A nanobody against an archaeal DsrE family protein

A serine on a loop of the target, an archaeal DsrE family protein, lay where CDR1 and CDR3 of the starting nanobody met. All structures and binding effects here were model predictions, and experiments might show otherwise.

The target: MCGKLLVVILSGDDQYKVQWGLRLALNSYRHPYGEKLVDDVKVLLFGLGCSIVNPKMPYYEKFKERINALTDASVEVATCVSIVKQINLEEESKVLGIKLVHASVYTSQCVSEGYTIMTF

The starting binder: QVQLVESGGGLVQAEGSLRLSCLVSGDVFRVLYMGWYRQAPGKQREFVARIWSDGDAYYADSVRGRFTISKDNSKKTLYLQMGSLQPEDTAVYYCRLNAGRAYWGQGTQVTVSS

Here is the predicted structure of the unmutated complex.
């Protein structure tokens, strides 16, 4: 049993934190040589992290590429439904295969299931 | 070896209905979601509908209220009920499965005549 990781992306205005957080999530789940390092990885977009799916964001194409890689690997990517509705990014999130969740409920469930939380 | 086989496409008049099916064969673990995508000639493939493993269903704005996605886990089959079809719905419809990796079907043609 190798553990479970929840990566929370908070700093959507810091392209380095966003990109390295998303990269860590993927590589922790699927090592470049195909070896799985943890049993499960989930990603939560929260706070300013919810805005990284905005096509007008600087570095949007890189963020989209990394999100697509995560979902293609079947790493669950979720976002805060309240925030994306407020900033009108609900459709953009759905198109990218992102699950809309209530962030407090989602994180509490991850804690109860033994996820270690890392924030970026 | 996992395979996705779509069926149920065809020619239908505007305002008509079709039901697409996608049969999943092979052993699949950790299903994240299944979904339908479509591609019209000369356009990019676009999201149509997705159903998560817990049963939550999401739809593109262009099909909301007209299409219904569902699954039958015992039959390993994904469905798309398409109603109130319009010529703009004409496309090749693809089934997608995310379960450890992404799998795609070969697609089924849907043609809606005016």
């Amino acid at each position: 049993m190798c553990g479970k990781l929840l990566v929370v992306i908070l700093s959507g205005d810091d392209q380095y934190k966003v990109q390295w957080g998303l990269r860590l999530a993927l590589n922790s789940y699927r090592h470049p040589y195909g070896e799985k390092l943890v049993d499960d990885v989930k990603v939560l977009l929260f706070g300013l992290g919810c805005s990284i799916v905005n096509p007008k964001m600087p570095y949007y194409e890189k963020f989209k590429e990394r999100i697509n890689a995560l979902t293609d690997a079947s790493v669950e990517v979720a976002t805060c439904v309240s925030i994306v509705k407020q900033i009108n990014l609900e459709e953009e999130s759905k198109v990218l295969g992102i699950k809309l969740v209530h962030a407090s409920v989602y994180t509490s469930q991850c804690v109860s299931e033994g996820y270690t939380i890392m924030t970026f | 070896q996992v395979q996705l086989v779509e069926s149920g496409g065809g020619l239908v008049q505007a305002e008509g209905s079709l039901r697409l099916s996608c049969l999943v064969s092979g052993d699949v673990f950790r299903v994240l979601y299944m979904g339908w995508y479509r591609q019209a000639p000369g356009k990019q493939r676009e999201f149509v509908a997705r159903i998560w493993s817990d049963g939550d269903a999401y739809y593109a704005d262009s099909v909301r209220g007209r299409f219904t996605i569902s699954k039958d886990n015992s039959k390993k089959t994904l469905y798309l009920q398409m109603g109130s079809l319009q010529p703009e719905d004409t496309a090749v419809y693809y089934c997608r499965l995310n379960a450890g990796r992404a799998y795609w079907g070969q697609g089924t043609q849907v043609t809606v005549s005016s």

Numbering ran sequentially along each chain, not by an antibody scheme. That serine was S74, and the site also took in the target's acidic D40 and D72 and its basic K94 and K99. Each trial mutated the best design so far, called the reference.

Trial 1. We began with Y33D+G100K. In CDR1, Y33 grazed the target's T71 and G97, and in CDR3, G100 grazed its A73 and S74. Versus the reference, this variant was probably a far weaker binder. It could not be placed reliably on the target. A new charge at the interface or a side chain where glycine had been could each have been costly.

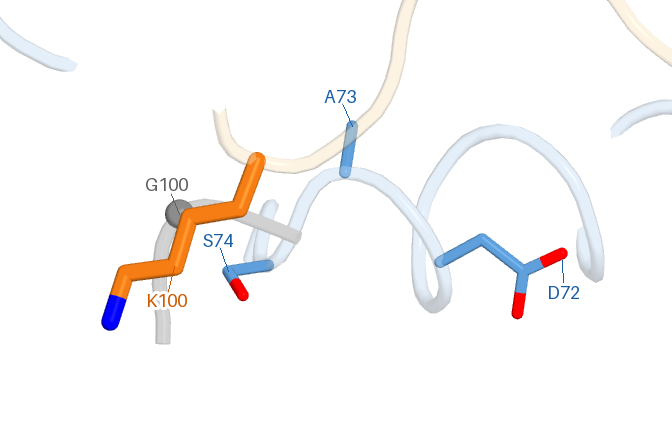
G100K beside the target's D72, A73 and S74, with the old side chain in gray, the new one in orange and target residues in blue. Throughout, dashed lines are the polar contacts of just the one model drawn; only those that persist from model to model count as bonds in the text.

Trial 2. Next came Y58F+R101H. Y58 of CDR2 lay against the target's K94 and L100 and hydrogen-bonded to the L100 backbone, while R101 of CDR3 brushed D72 and S74. The modelled interface was much worse than the reference's. No dependable binding position emerged. The pair removed a hydroxyl and most of a positive charge near an aspartate, and either might have mattered.

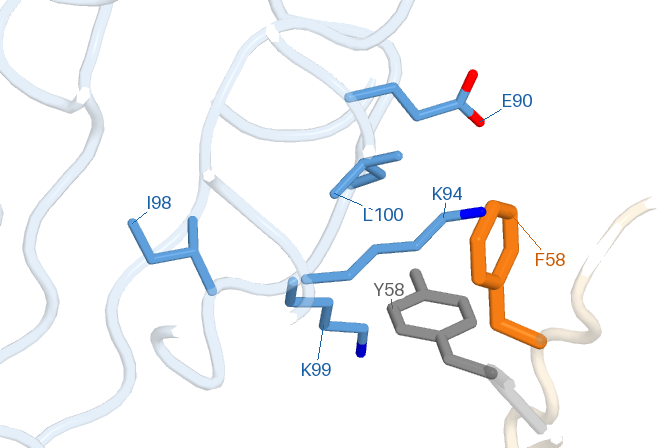
Y58F with the target's K94, K99 and L100.

Trial 3. In R30K+Y58N, the tyrosine on K94 and L100 changed along with R30 of CDR1, which hydrogen-bonded to the target's Y29 and formed a salt bridge with D40, close to the like-charged K36. Once both were in the sequence, predicted affinity was higher, and this became the reference. K30 lost the salt bridge and N58 kept only K94, so the bond to L100 was dispensable. Meanwhile the target's K94 gained a hydrogen bond from the binder's Y59 backbone and a salt bridge with its D61. The smaller residue at 58 may have made room for these, though neither mutation was tested alone.

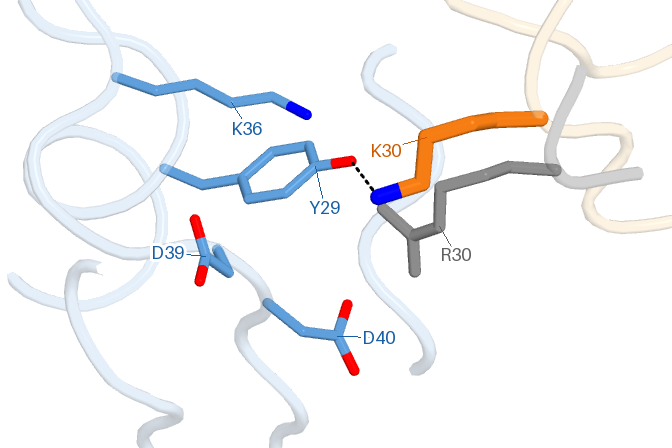
R30K with the target's Y29, K36 and D40.

Trial 4. K30Y+W52Q replaced the lysine bonded to the target's Y29 and the CDR2 tryptophan resting on its G97, I98 and K99. Introducing them sharply lowered predicted affinity. The variant's position was uncertain. Glutamine lacks the broad ring that covered this stretch, a plausible cause, although the tyrosine could have contributed.

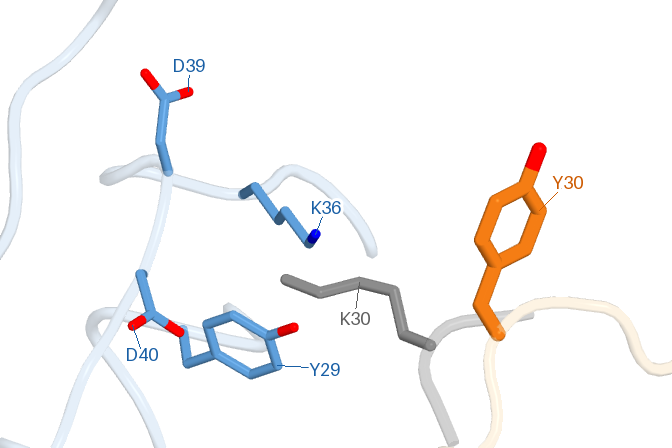
K30Y, laid onto the earlier design's pose, near the target's Y29, K36 and D40.

Trial 5. K30R+V31P changed that same lysine and its CDR1 neighbour, a valine with no lasting target contact. This mutant's computed binding was greatly diminished. The restored arginine bonded to the backbone of the target's D39 and stayed near K36, without regaining Y29 or D40. Proline made no steady contact, but it restricts the backbone and may have reshaped the loop.

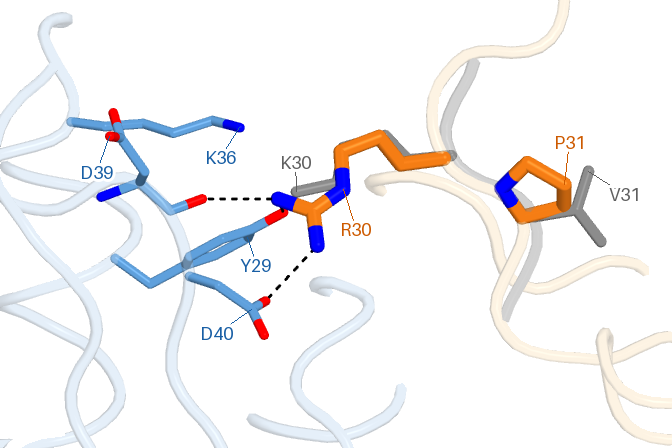
K30R+V31P near the target's Y29, K36, D39 and D40.

Trial 6. L32K+A57K introduced lysines in CDR1 and CDR2. L32 had leaned on the target's S74 and E76, while A57 had no steady partner. Against the reference, the variant was probably the stronger binder, and it took over that role. K32 formed a salt bridge with D40 and a hydrogen bond to the S74 backbone, and the binder's N98 and R101 also gained bonds to S74. A long, positive side chain seemed to suit this acidic spot. K57 found no partner, making K32 the likelier, though unproven, contributor.

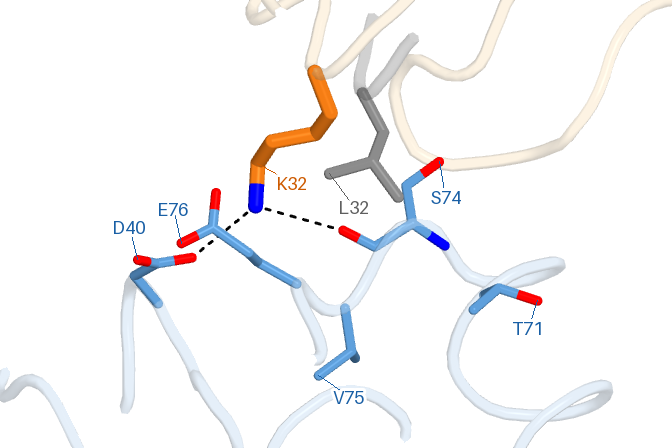
L32K with the target's D40, S74 and E76.

Trial 7. R50Y+R96K replaced two arginines. R50 of CDR2 hydrogen-bonded to the target's K94 backbone and lay against G97, and R96 of CDR3 formed a salt bridge with D72. The predicted interface fell far short of the reference's. No trustworthy complex was obtained. Lysine kept the charge at 96, but neither replacement offered arginine's flat group of hydrogen-bond donors, which may have been needed at either site.

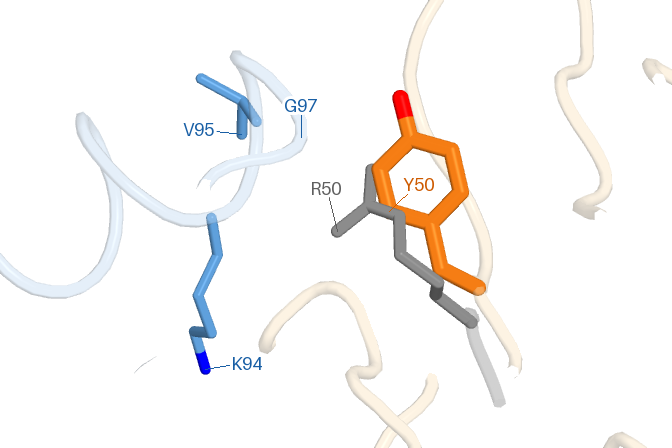
R50Y with the target's K94, V95 and G97.

Trial 8. D54A+D56T removed two CDR2 aspartates. D54 formed a salt bridge with the target's K99, and D56 only skimmed K99 and L100. With both mutations in place, affinity was expected to be much lower. The binding position was unresolved. Losing the negative charge facing K99 was a likely cause, with D54 the more obvious suspect.

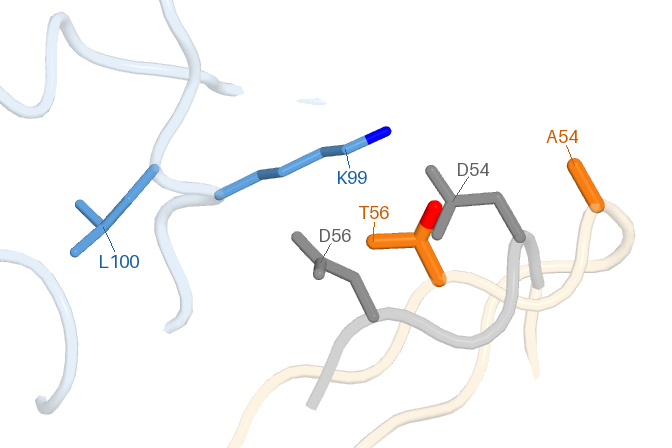
D54A+D56T beside the target's K99 and L100.

Trial 9. N98M stood alone, replacing the CDR3 asparagine that hydrogen-bonded to the target's S74 and to the backbone of T71. Introducing it cut predicted affinity substantially. Methionine lay against T71, D72 and S74 but could not reproduce the amide's bonds. The binder's A99 and R101 also lost their backbone bonds to S74, as did A102 to D72. This suggested that the asparagine held the surrounding loop in register.

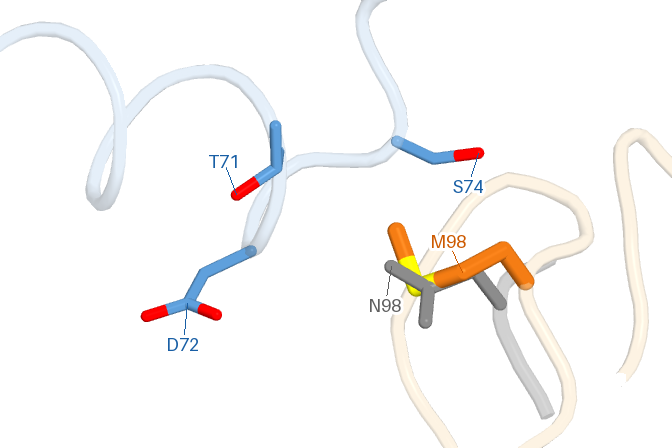
N98M with the target's T71, D72 and S74.

Trial 10. R50D reversed the charge of the residue that reached the target's K94 backbone and G97. The mutant's predicted binding was severely diminished. It had no reliable placement. Aspartate is short and cannot donate a hydrogen bond to a backbone carbonyl, which probably left that contact unmade.

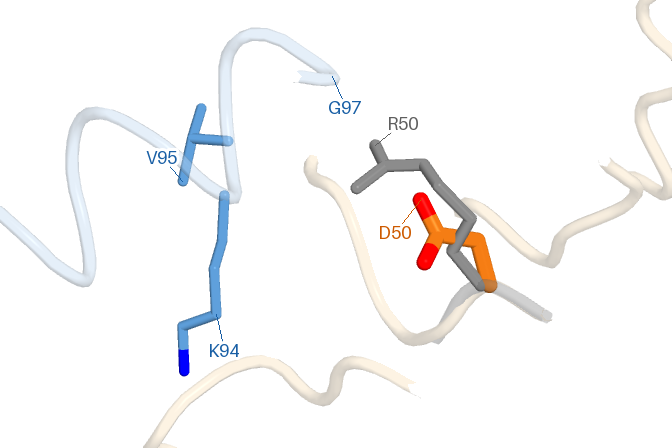
R50D, laid onto the earlier design's pose, near the target's K94, V95 and G97.

Trial 11. D54Y+N98S altered both the partner of the target's K99 and the asparagine bonded to its T71 and S74. Versus the reference, this was probably a much weaker binder. Where it would sit was unclear. Tyrosine could not form the salt bridge, and serine, though polar, may have been too short to replace the amide.

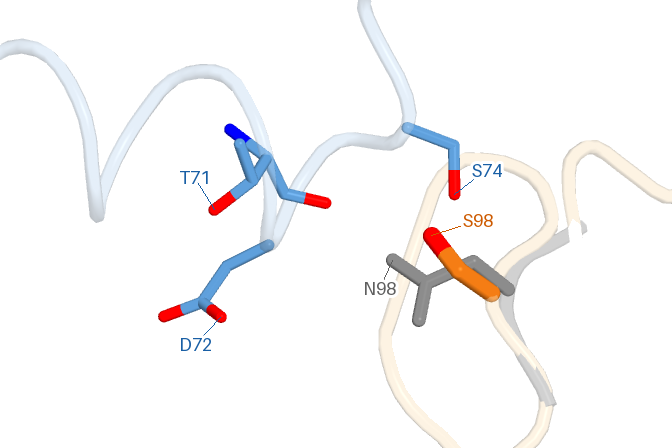
N98S, laid onto the earlier design's pose, near the target's T71, D72 and S74.

Trial 12. R50L put a hydrophobic residue in place of the arginine on the target's K94 and G97. Its interface was predicted to be far poorer than the reference's. The complex could not be modelled with confidence. Since both leucine and aspartate fared badly on their own, this position seemed to need arginine's reach and hydrogen bonding, which simple packing could not replace.

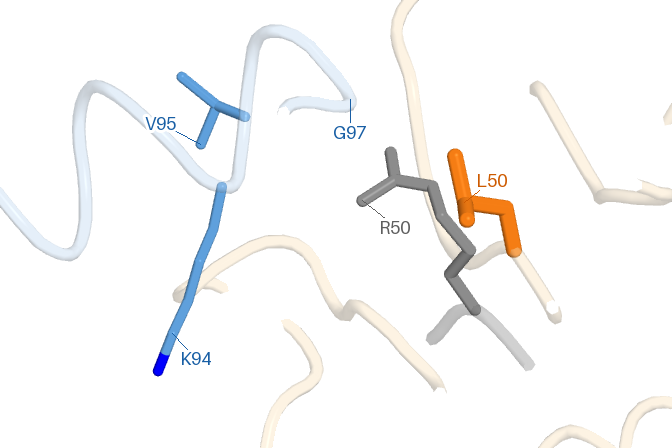
R50L with the target's K94, V95 and G97.

Trial 13. D54Y+R96P changed the residues that formed salt bridges with the target's K99 and D72, respectively. Once they were in, computed affinity was far lower. No credible binding position was found. Both charge pairs were impossible and proline may have distorted the base of CDR3, so the cause could not be narrowed down.

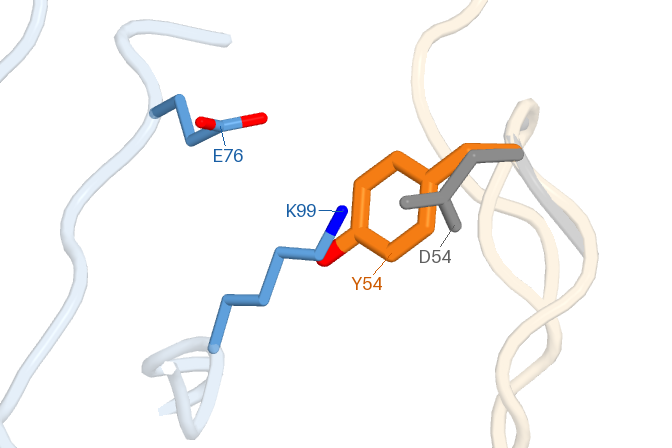
D54Y, laid onto the earlier design's pose, near the target's E76 and K99.

Trial 14. K32N+D56I replaced the lysine linking the target's D40 and S74, and the aspartate at the fringe of K99 and L100. Introducing the pair lowered predicted affinity. N32 merely rested on S74, and I56 lay against K99. The binder's K30 picked up a salt bridge with D40, apparently without making up for what the shorter, neutral residue at 32 had lost, though D56I may have shared the cost.

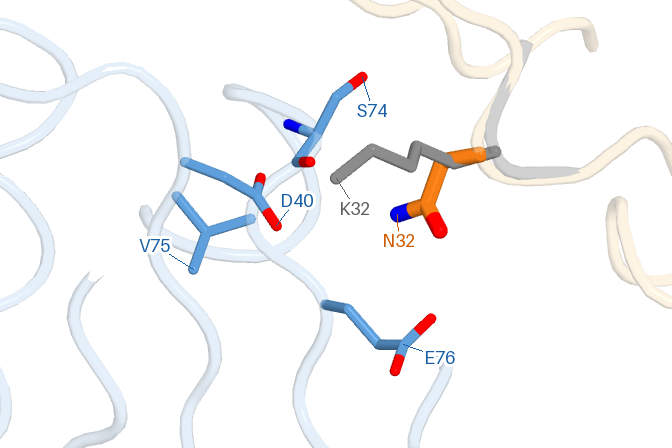
K32N with the target's D40, S74 and E76.

Trial 15. Y33F removed just the hydroxyl from a CDR1 ring that lightly touched the target's T71. The mutant's predicted binding was enhanced, and it became the reference. F33 made the same faint contact, so the contacts did not explain the gain. Perhaps the hydroxyl had been shielded from water without a good partner.

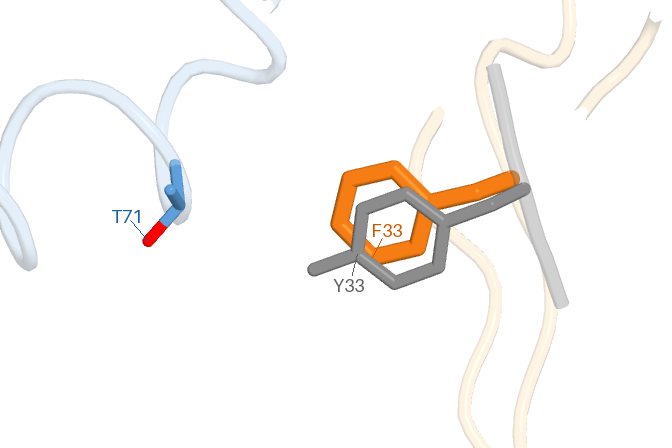
Y33F beside the target's T71.

Trial 16. K32R+N58S changed the lysine on the target's D40 and S74 and the asparagine against its K94. Compared with the reference, the variant was probably far weaker. S58 still met K94, and R32 kept the lysine's bonds, but it also reached E76 and approached the target's positive K42. In CDR3, N98 and R101 lost their bonds to S74, and A102 its bond to D72. The bulkier arginine may have disturbed that loop, although its effect was not isolated.

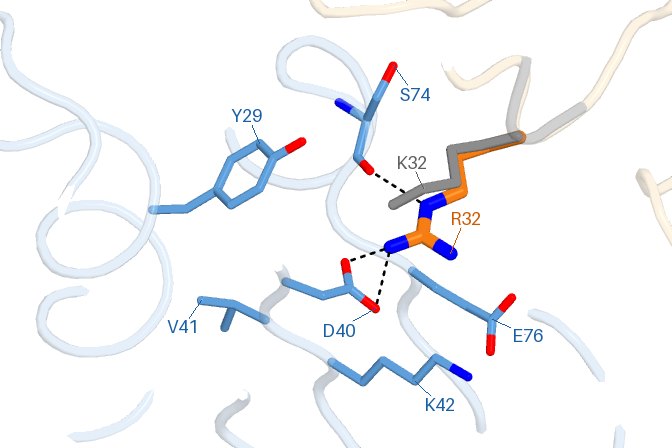
K32R with the target's D40, K42, S74 and E76.

Trial 17. R50S+G100R replaced the arginine on the target's K94 and G97, and the glycine whose backbone by then bonded to S74. The modelled interface was much inferior to the reference's. The variant could not be positioned with any certainty. Serine presumably lacked the reach needed at 50, so this said little about position 100 itself.

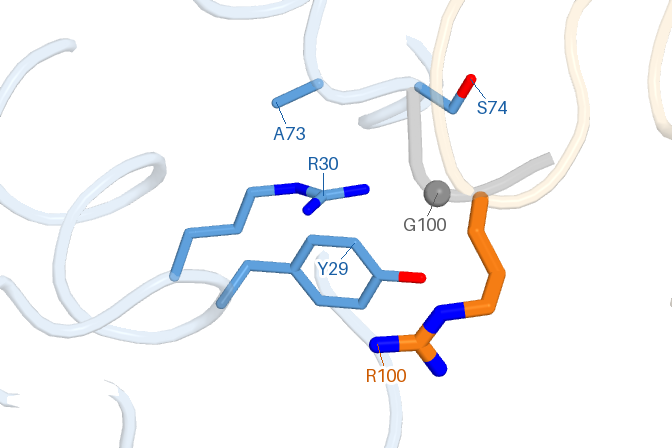
G100R near the target's Y29, R30, A73 and S74.

Trial 18. W52R+Y59H changed the tryptophan covering the target's G97, I98 and K99, and the CDR2 tyrosine whose backbone bonded to K94. With these in the sequence, expected affinity dropped steeply. No dependable complex emerged. Histidine could in principle keep a backbone bond, so suspicion fell more on losing the tryptophan ring and putting a positive charge near K99.

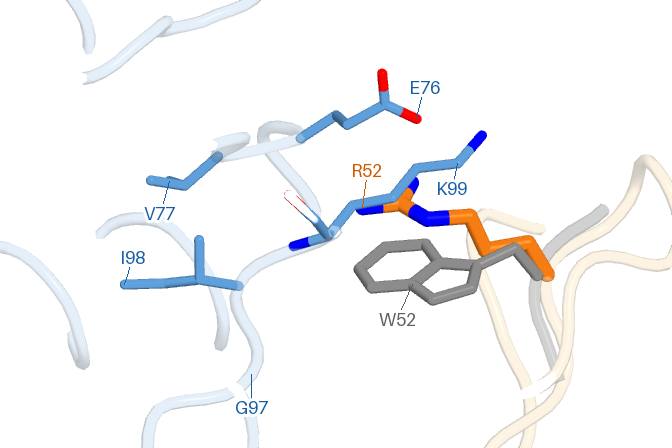
W52R, laid onto the earlier design's pose, near the target's G97, I98 and K99.

Trial 19. R101L replaced the CDR3 arginine whose backbone hydrogen-bonded to the target's S74. Introducing it greatly reduced predicted affinity. Leucine only brushed the target's R30, D72 and S74. The bond to S74 was gone, as was the backbone pairing of the binder's A102 with D72. The arginine side chain may therefore have helped position the loop, even though its bond came from the backbone.

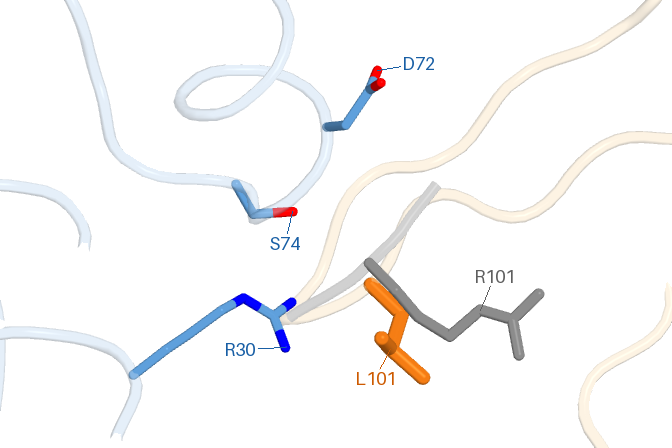
R101L with the target's R30, D72 and S74.

The best design overall came from trial 15 and carried R30K+L32K+Y33F+A57K+Y58N. It was predicted to bind far better than the start, with a confidently modelled interface.

Its sequence: QVQLVESGGGLVQAEGSLRLSCLVSGDVFKVKFMGWYRQAPGKQREFVARIWSDGDKNYADSVRGRFTISKDNSKKTLYLQMGSLQPEDTAVYYCRLNAGRAYWGQGTQVTVSS

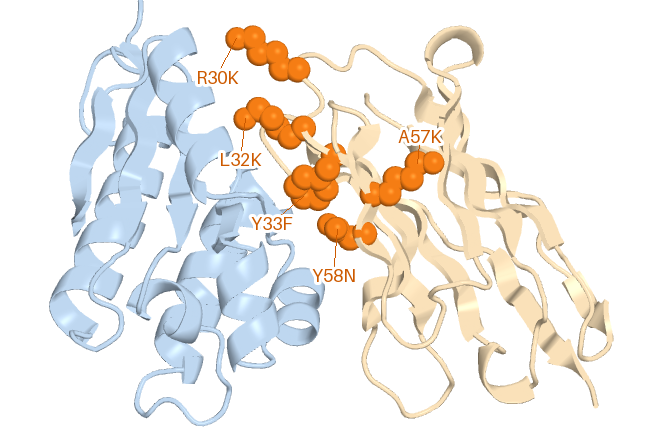
The final complex, with the target in pale blue, the binder in pale orange and the side chains that differ from the start as orange spheres.

What did this target want? The predictions favored a CDR3 hydrogen-bonded along the target's T71, D72 and S74, through an asparagine at 98 and the backbone of 99 to 102, with arginine kept at 101. They favored complementary charges too: the binder's K32 facing D40, R96 facing D72, D54 facing K99 and D61 facing K94. Around the target's K94 to K99, they favored a long hydrogen-bond donor, arginine, at 50, a broad tryptophan ring at 52 and a compact asparagine at 58, with the framework's F47 resting on K94 and V95. At 33, phenylalanine was preferred to tyrosine.

The clearest things to avoid were short or hydrophobic replacements for R50 and hydrophobic ones for N98 or R101, since single mutations showed those predicted costs. The cases for keeping K32, W52, D54, R96 and G100, and against proline at 31, rested on paired mutations and were less certain, while F47 and D61 were never varied.